A minibinder for the DNA-binding domain of a Microbacteriaceae methyltransferase-family protein

The surface this binder covers is made of helices and adjoining loops, where arginines and a lysine stand among glycines, alanines, a tyrosine and a valine. It belongs to a methylated-DNA-[protein]-cysteine S-methyltransferase DNA binding domain-containing protein from Microbacteriaceae.

Target sequence: MTDRADATTPDPGAVVDPDDWFSAVIGVVESIPQGRVMTYGGVAAALGSRASRGVGKVMAHAGGELPWWRVVRASGHAAVGHEQRALEMYRVEGTPLKWSRAGAWRVDLDAAEWHG

The binder has 80 residues in three helices and meets the target mainly through the first.

Starting sequence: MSLDEQKQEVYEALDEAVSLLKELSKKKLSEKNRETVRFIRRKVPALEEAVDEAESSEELENLYMLAEEAVKILEKILAQ

Structure prediction before any mutation:
Amino acid sequence: MTDRADATTPDPGAVVDPDDWFSAVIGVVESIPQGRVMTYGGVAAALGSRASRGVGKVMAHAGGELPWWRVVRASGHAAVGHEQRALEMYRVEGTPLKWSRAGAWRVDLDAAEWHG
Amino acid sequence: MSLDEQKQEVYEALDEAVSLLKELSKKKLSEKNRETVRFIRRKVPALEEAVDEAESSEELENLYMLAEEAVKILEKILAQ
Repeated sequence: MTDRADATTPDPGAVVDPDDWFSAVIGVVESIPQGRVMTYGGVAAALGSRASRGVGKVMAHAGGELPWWRVVRASGHAAVGHEQRALEMYRVEGTPLKWSRAGAWRVDLDAAEWHG
Repeated sequence: MSLDEQKQEVYEALDEAVSLLKELSKKKLSEKNRETVRFIRRKVPALEEAVDEAESSEELENLYMLAEEAVKILEKILAQ
């Protein structure tokens, strides 16, 4: 009960504890609506951080039920090595895509990007 | 760490550079800094393509160092 001192500084401009960063990233990613996406940089910016690095590692550690396909590269491309699984989810969720004539695709960020 | 995981780390560093470039486009910059920012902006797509084509951990470590260097340069300019 000694931790009831006043002056809980709630927001030092983001998360200061690595475990708090982990949980905060998960919370942002879970908030992305079906059919929408954020970029890795957008997730970090939502937490008051410019550093987008480590968001992918948080998602990998969090495991199976996190909607990882809703976080994409700034180009709109899905996570490397998981493109077909991501595409399946985009079709299910109605996520807008851009297609090239050669069959390459990416998320249409102008239509799909969620800003929180 | 797999090559795909290494690629993801480089892409995230490049995404950070893109975010910094967007912030810098809103600032008045010295001519020297403007030229540096322009050079980095042109290099980012080339670095992304090189990551796409990389087939070894050594290539990806080199690309990561280049992306990290770009980020650090842009951070210094932004802090001015």

All structures and binding effects described here come from a computer model's assessment of predicted interfaces, and none is measured. Each step alters the incumbent, the best design so far, and is compared with it.

Step 1. Changing aspartate 4 to glutamate is predicted to be tolerated, with no clear gain. The binder's Asp4, near the start of helix 1, rests against target Val80. Glutamate keeps the charge on a longer side chain and only grazes target Val80 and Gly81, which suggests that close packing here is not essential. The starting design remains the incumbent.

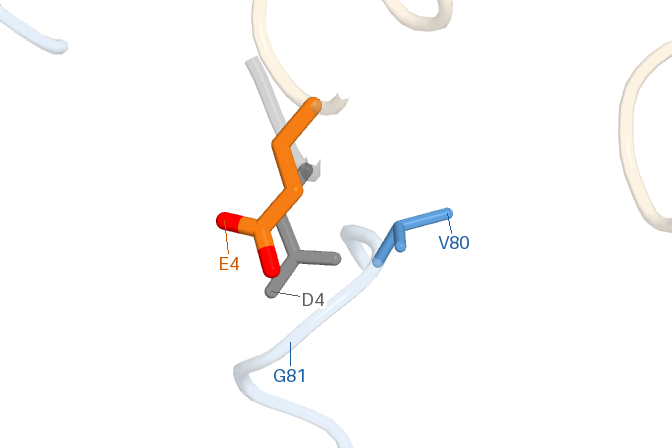
Aspartate 4 (gray) to glutamate (orange), with target Val80 and Gly81 in blue. Here and below, any dashes link polar atoms that lie close in one sampled model; a bond that most other predictions lack is treated as absent in the text.

Step 2. Aspartate 15 to leucine, together with valine 71 to aspartate, is predicted to weaken binding. The binder's Asp15 lies against target Arg73 and Ala74 and hydrogen bonds to the Ala74 backbone, which a leucine side chain cannot do. Binder Val71, in helix 3, has no lasting contact with the target. The variant cannot be placed reliably, and the two effects cannot be separated.

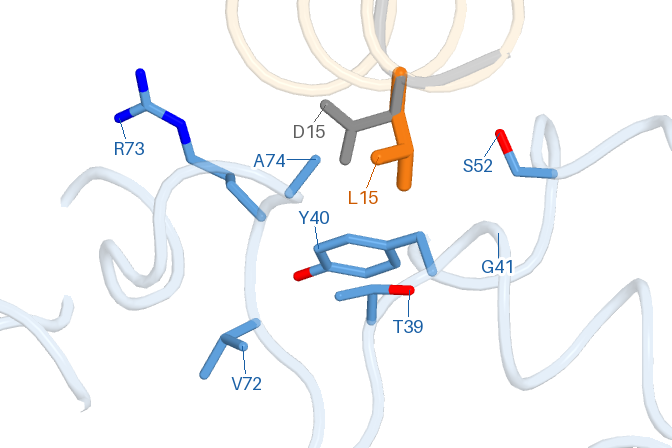
Aspartate 15 to leucine, overlaid on the incumbent's pose, near target Gly41, Ser52, Arg73 and Ala74.

Step 3. With aspartate 4 to serine and glutamate 16 to arginine, predicted affinity decreases. In the incumbent, Asp4 touches target Val80, while Glu16 touches target Ala51 and forms a salt bridge with target Arg53. Repulsion between two arginines is a plausible cause, but the variant's pose is uncertain and the serine may also contribute.

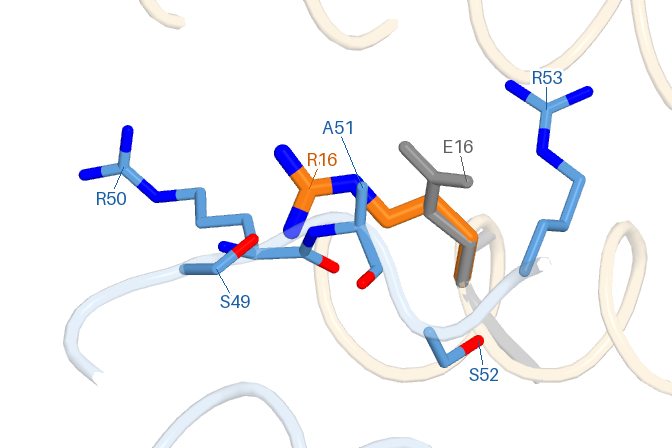
Glutamate 16 to arginine, overlaid on the incumbent's pose, beside target Arg50, Ala51 and Arg53.

Step 4. For tyrosine 11 to methionine with valine 71 to tyrosine, the predicted effect is negative. The binder's Tyr11 lies against target Arg73 and Val80. A flexible methionine may replace that broad ring poorly, or the larger residue at position 71 may crowd the binder's own helices. No dependable structure emerges to decide between these readings.

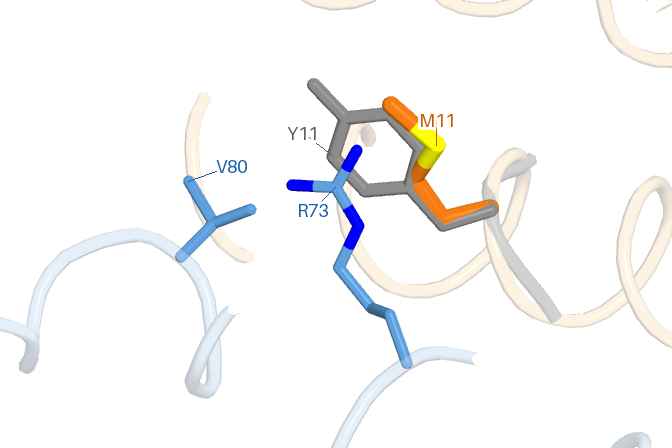
Tyrosine 11 to methionine, superimposed on the incumbent's pose, with target Arg73 and Val80.

Step 5. Glutamine 8 to aspartate, combined with aspartate 52 to glycine, is predicted to be damaging. The binder's Gln8 touches and hydrogen bonds to target Tyr40, and its Asp52, in helix 2, pairs with target Arg73. Aspartate may be too short to reach the tyrosine, while glycine removes a charge and tends to loosen a helix. Either could matter, and the new contacts are unresolved.

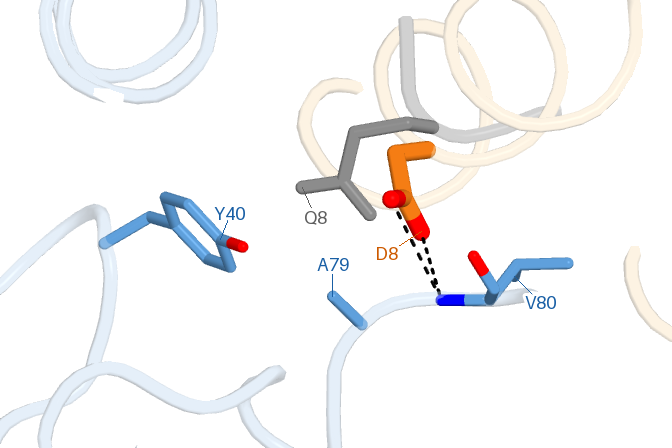
Glutamine 8 to aspartate, with target Tyr40, Ala79 and Val80.

Step 6. Glutamate 16 to arginine, now alone, is predicted to weaken binding. The acid that pairs with target Arg53 becomes a like charge, and the model settles on no clear binding mode. This change could therefore account for step 3 without any contribution from the serine. The incumbent is still the starting design.

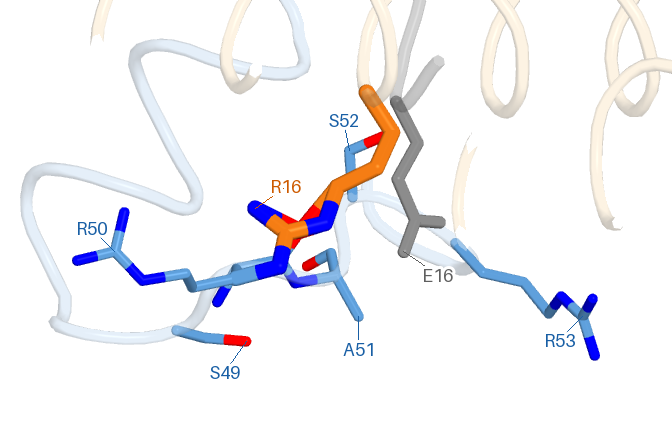
Glutamate 16 to arginine, beside the target segment from Ser49 to Arg53.

Step 7. On changing glutamate 12 to tryptophan, predicted affinity increases greatly. The binder's Glu12 contacts target Tyr40 and Arg53 and makes hydrogen bonds to target Ser52 and the backbone of Gly54, Val55 and Gly56. Tryptophan gives up those bonds and settles against Tyr40, Arg53 and Gly56. Glycine presumably leaves room for the large ring, which can cover this patch without the cost of stripping water from a charge. Nearby, binder Gln8 trades its hydrogen bond to target Tyr40 for one to the Val80 backbone, and binder Glu16 gains one to the backbone of target Ser52. This variant becomes the incumbent.

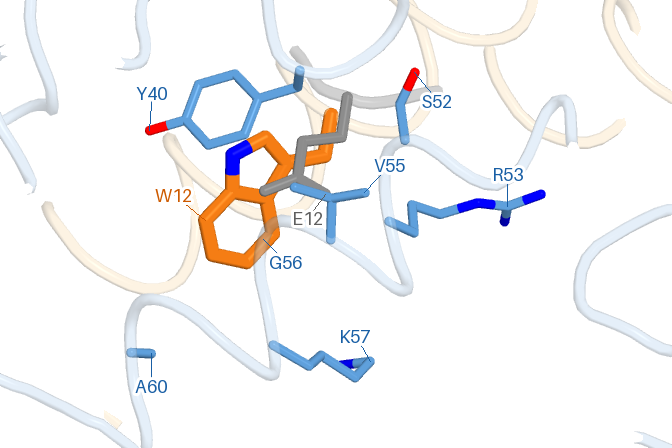
Glutamate 12 to tryptophan, among target Tyr40, Ser52, Arg53 and Gly56.

Step 8. Tryptophan 12 to arginine with aspartate 52 to methionine has a strongly negative predicted effect. The ring that covers target Tyr40, Arg53 and Gly56 gives way to a positive charge on an already basic surface, and no reliable pose results. Binder Asp52 only brushes target Arg73 in the incumbent, so position 12 is the likelier cause, though it is not tested separately.

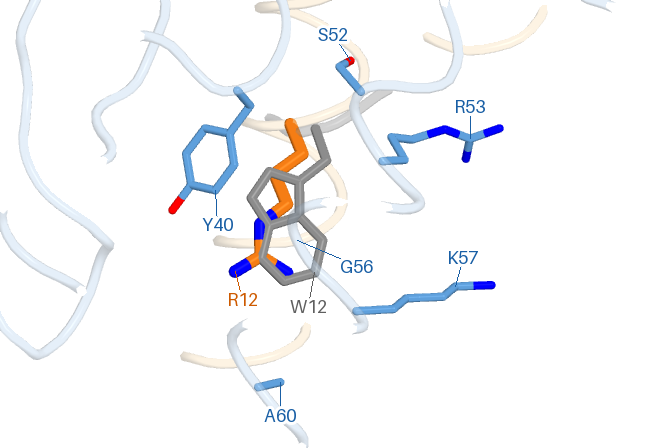
Tryptophan 12 to arginine, with target Tyr40, Arg53, Gly56 and Lys57.

Step 9. Glutamate 16 to tyrosine is predicted to be severely damaging. The binder's Glu16 runs along target Ala51, Ser52 and Arg53, hydrogen bonding to the backbone of the last two and pairing with the arginine's charge. The tyrosine variant has no trustworthy placement. Taken with step 6, this suggests that the site needs the carboxylate itself, and that merely avoiding a positive charge is insufficient.

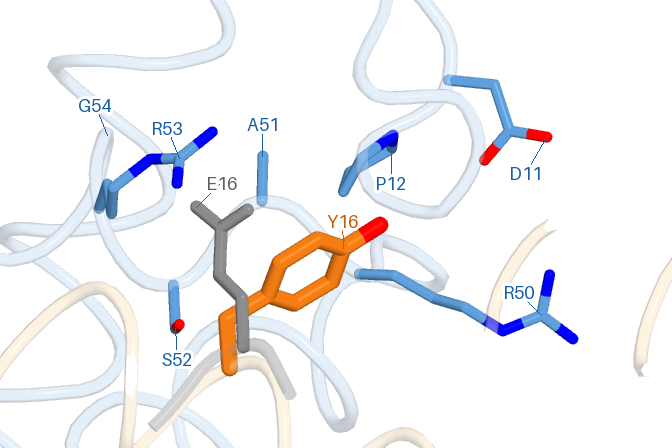
Glutamate 16 to tyrosine, with target Arg50, Ala51, Ser52 and Arg53.

Step 10. Aspartate 4 to proline and glutamate 23 to asparagine together decrease predicted affinity sharply. The binder's Asp4 meets target Val80 at one end of the interface, and its Glu23 forms a salt bridge with target Arg50 at the other. Both acids disappear, and proline may also disturb the start of the helix. With the complex poorly defined, neither change can be singled out.

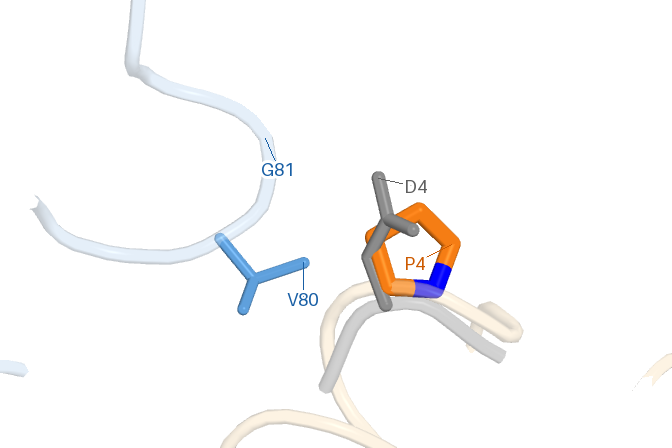
Aspartate 4 to proline, next to target Val80 and Gly81.

Step 11. Aspartate 15 to serine, paired with glutamate 75 to glutamine, is predicted to weaken binding greatly. Serine is shorter than the binder's Asp15 and uncharged, so it may not preserve the bond to the backbone of target Ala74. Binder Glu75 has no persistent partner on the target, although its charge could help at a distance. The variant's orientation is uncertain, so both ideas remain tentative.

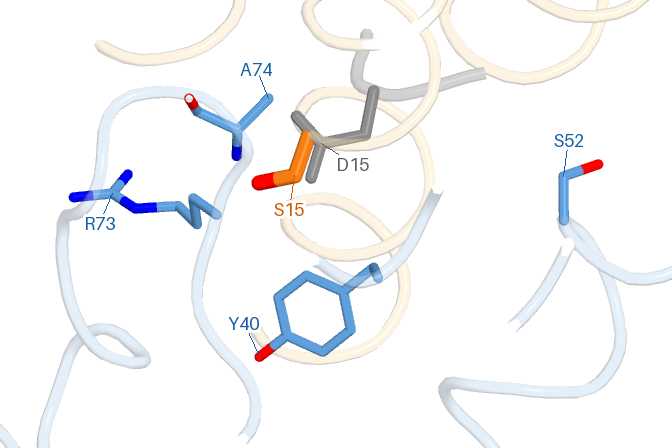
Aspartate 15 to serine, with target Tyr40, Ser52, Arg73 and Ala74.

Step 12. Glutamate 68 to aspartate is predicted to be advantageous. Both acids reach from the binder's helix 3 to form a salt bridge with target Arg53, so the contacts alone do not explain the gain. The shorter side chain may lose less freedom in making the same ion pair. Asp68 joins Trp12 in the incumbent.

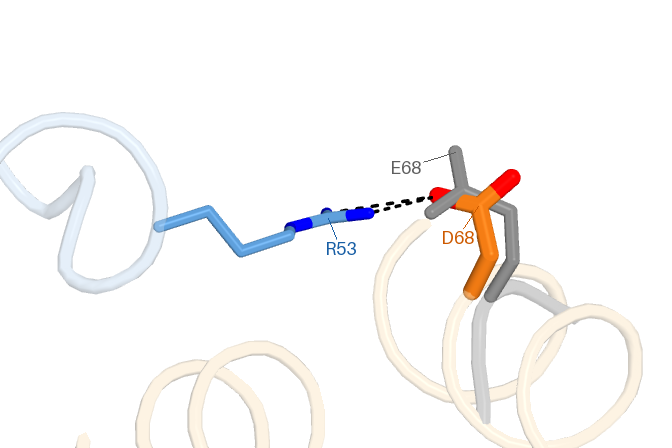
Glutamate 68 to aspartate, with target Arg53.

Step 13. For glutamine 8 to methionine with leucine 20 to isoleucine, the predicted effect is positive. Where the binder's Gln8 leans on target Val80, methionine fits among target Tyr40, Arg73, Ala79 and Val80. Binder Leu20 rests on target Arg50, which isoleucine scarcely reaches, and binder Asp15 loses its packing against target Ala74. The methionine's wider contact is the more apparent explanation, but the gain belongs to the pair, and both changes are carried forward.

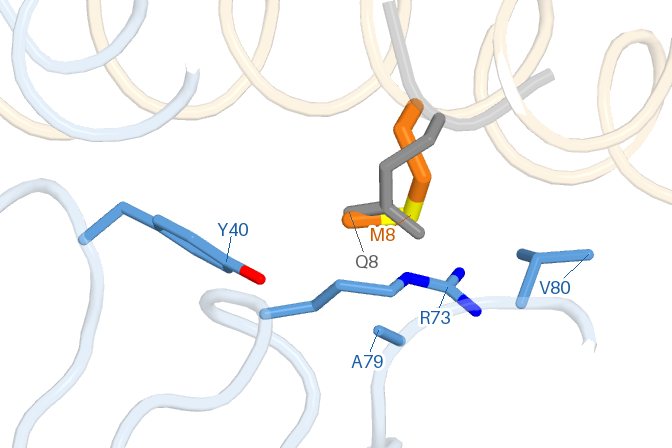
Glutamine 8 to methionine, among target Tyr40, Arg73, Ala79 and Val80.

Step 14. With methionine 8 to isoleucine, predicted affinity decreases steeply. Isoleucine keeps the contact with target Val80 but loses Tyr40, Arg73 and Ala79, and a new contact between binder Trp12 and target Lys57 does not compensate. Since both side chains are hydrophobic, the difference probably lies in methionine's longer, unbranched shape.

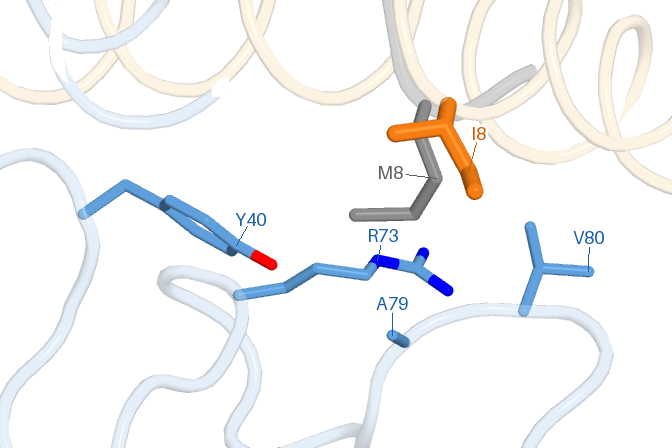
Methionine 8 to isoleucine, with target Tyr40, Arg73, Ala79 and Val80.

Step 15. Aspartate 4 to valine is predicted to be highly damaging. Valine still touches target Val80, while binder Met8 loses contact with target Arg73 and binder Asp15 gains contacts with target Tyr40 and Ala74. These shifts hardly explain so large an effect. Because glutamate is tolerated in step 1, negative charge may be what counts, either by stabilizing the helix's amino end or by complementing the basic site.

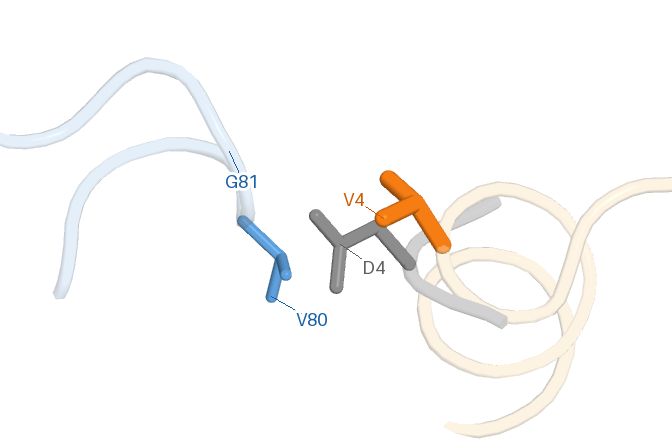
Aspartate 4 to valine, beside target Val80 and Gly81.

Step 16. Methionine 8 to aspartate with aspartate 15 to phenylalanine has a large negative predicted effect. The first change puts a short, charged group where the binder's Met8 spans target Tyr40 and Val80. The second removes the binder's Asp15, which now hydrogen bonds to target Ser52 and the backbone of target Gly41 and Ala74. Either loss could be costly, and the model offers no firm pose.

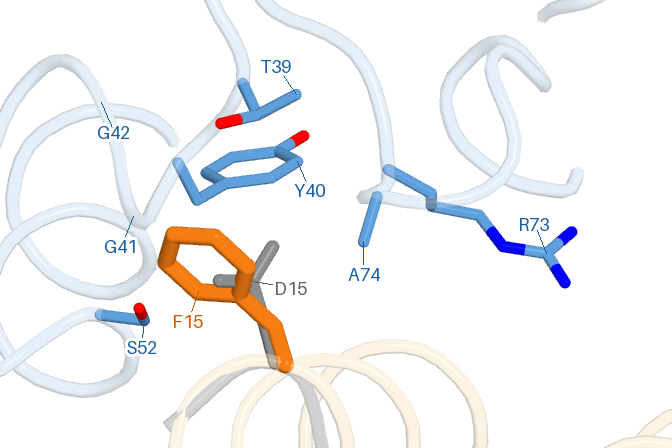
Aspartate 15 to phenylalanine, overlaid on the incumbent's pose, with target Tyr40, Gly41, Ser52 and Ala74.

Step 17. Aspartate 15 to leucine, on its own, is predicted to weaken binding drastically. Leucine is branched much like aspartate, but its side chain cannot accept hydrogen bonds from target Gly41, Ser52 or Ala74. Although the variant cannot be positioned with confidence, the result points to a need for polar recognition here, consistent with steps 2, 11 and 16. The incumbent stands.

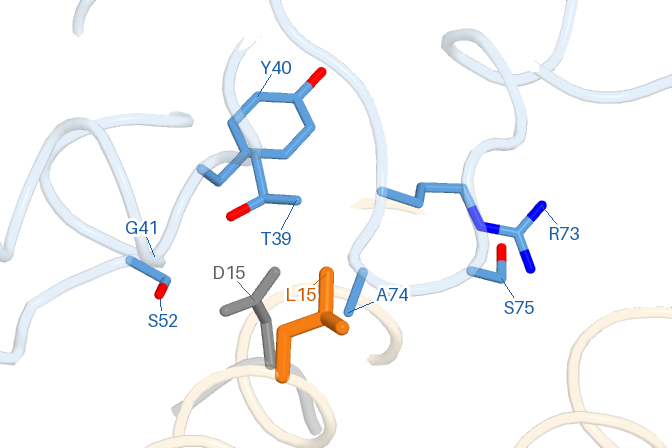
Aspartate 15 to leucine, superimposed on the incumbent's pose, with target Gly41, Ser52, Arg73 and Ala74.

The best design of the series is the incumbent from step 13, which differs from the start at Met8, Trp12, Ile20 and Asp68. Its interface is modelled with confidence, and its predicted binding is far stronger than that of the starting design.

Final sequence: MSLDEQKMEVYWALDEAVSILKELSKKKLSEKNRETVRFIRRKVPALEEAVDEAESSEELENLYMLADEAVKILEKILAQ

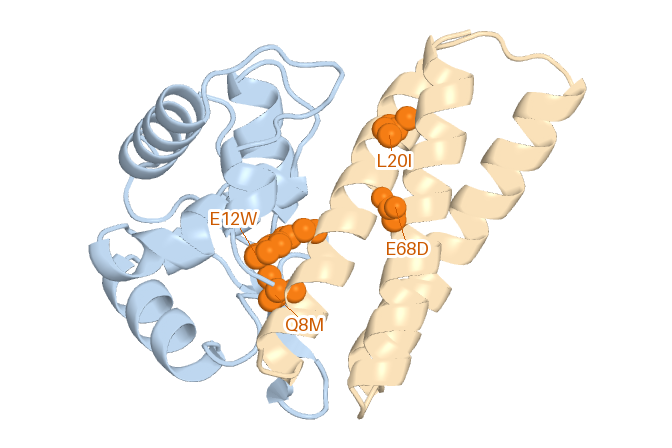
The whole final complex, with the target in pale blue, the binder in pale orange and the side chains that differ from the start as orange spheres.

Against this target, the predictions favor a helix with well-fitted nonpolar side chains surrounded by acids. On the binder, position 12 suits a large aromatic ring over target Tyr40, Arg53 and Gly56, and position 8 suits a long, flexible hydrophobic chain between target Tyr40 and Val80. Binder Asp15 and Glu16 supply carboxylates that hydrogen bond to the target's backbone. Position 68 does better with aspartate than glutamate opposite target Arg53, while position 4 accepts either acid. Binder Tyr11, Glu23 and Asp52 are reasonable to keep, though none is tested alone. The predictions argue against positive charge near target Arg53, short or branched residues at position 8, and exchanging the acids at positions 4, 15 and 16 for hydrophobic or aromatic side chains.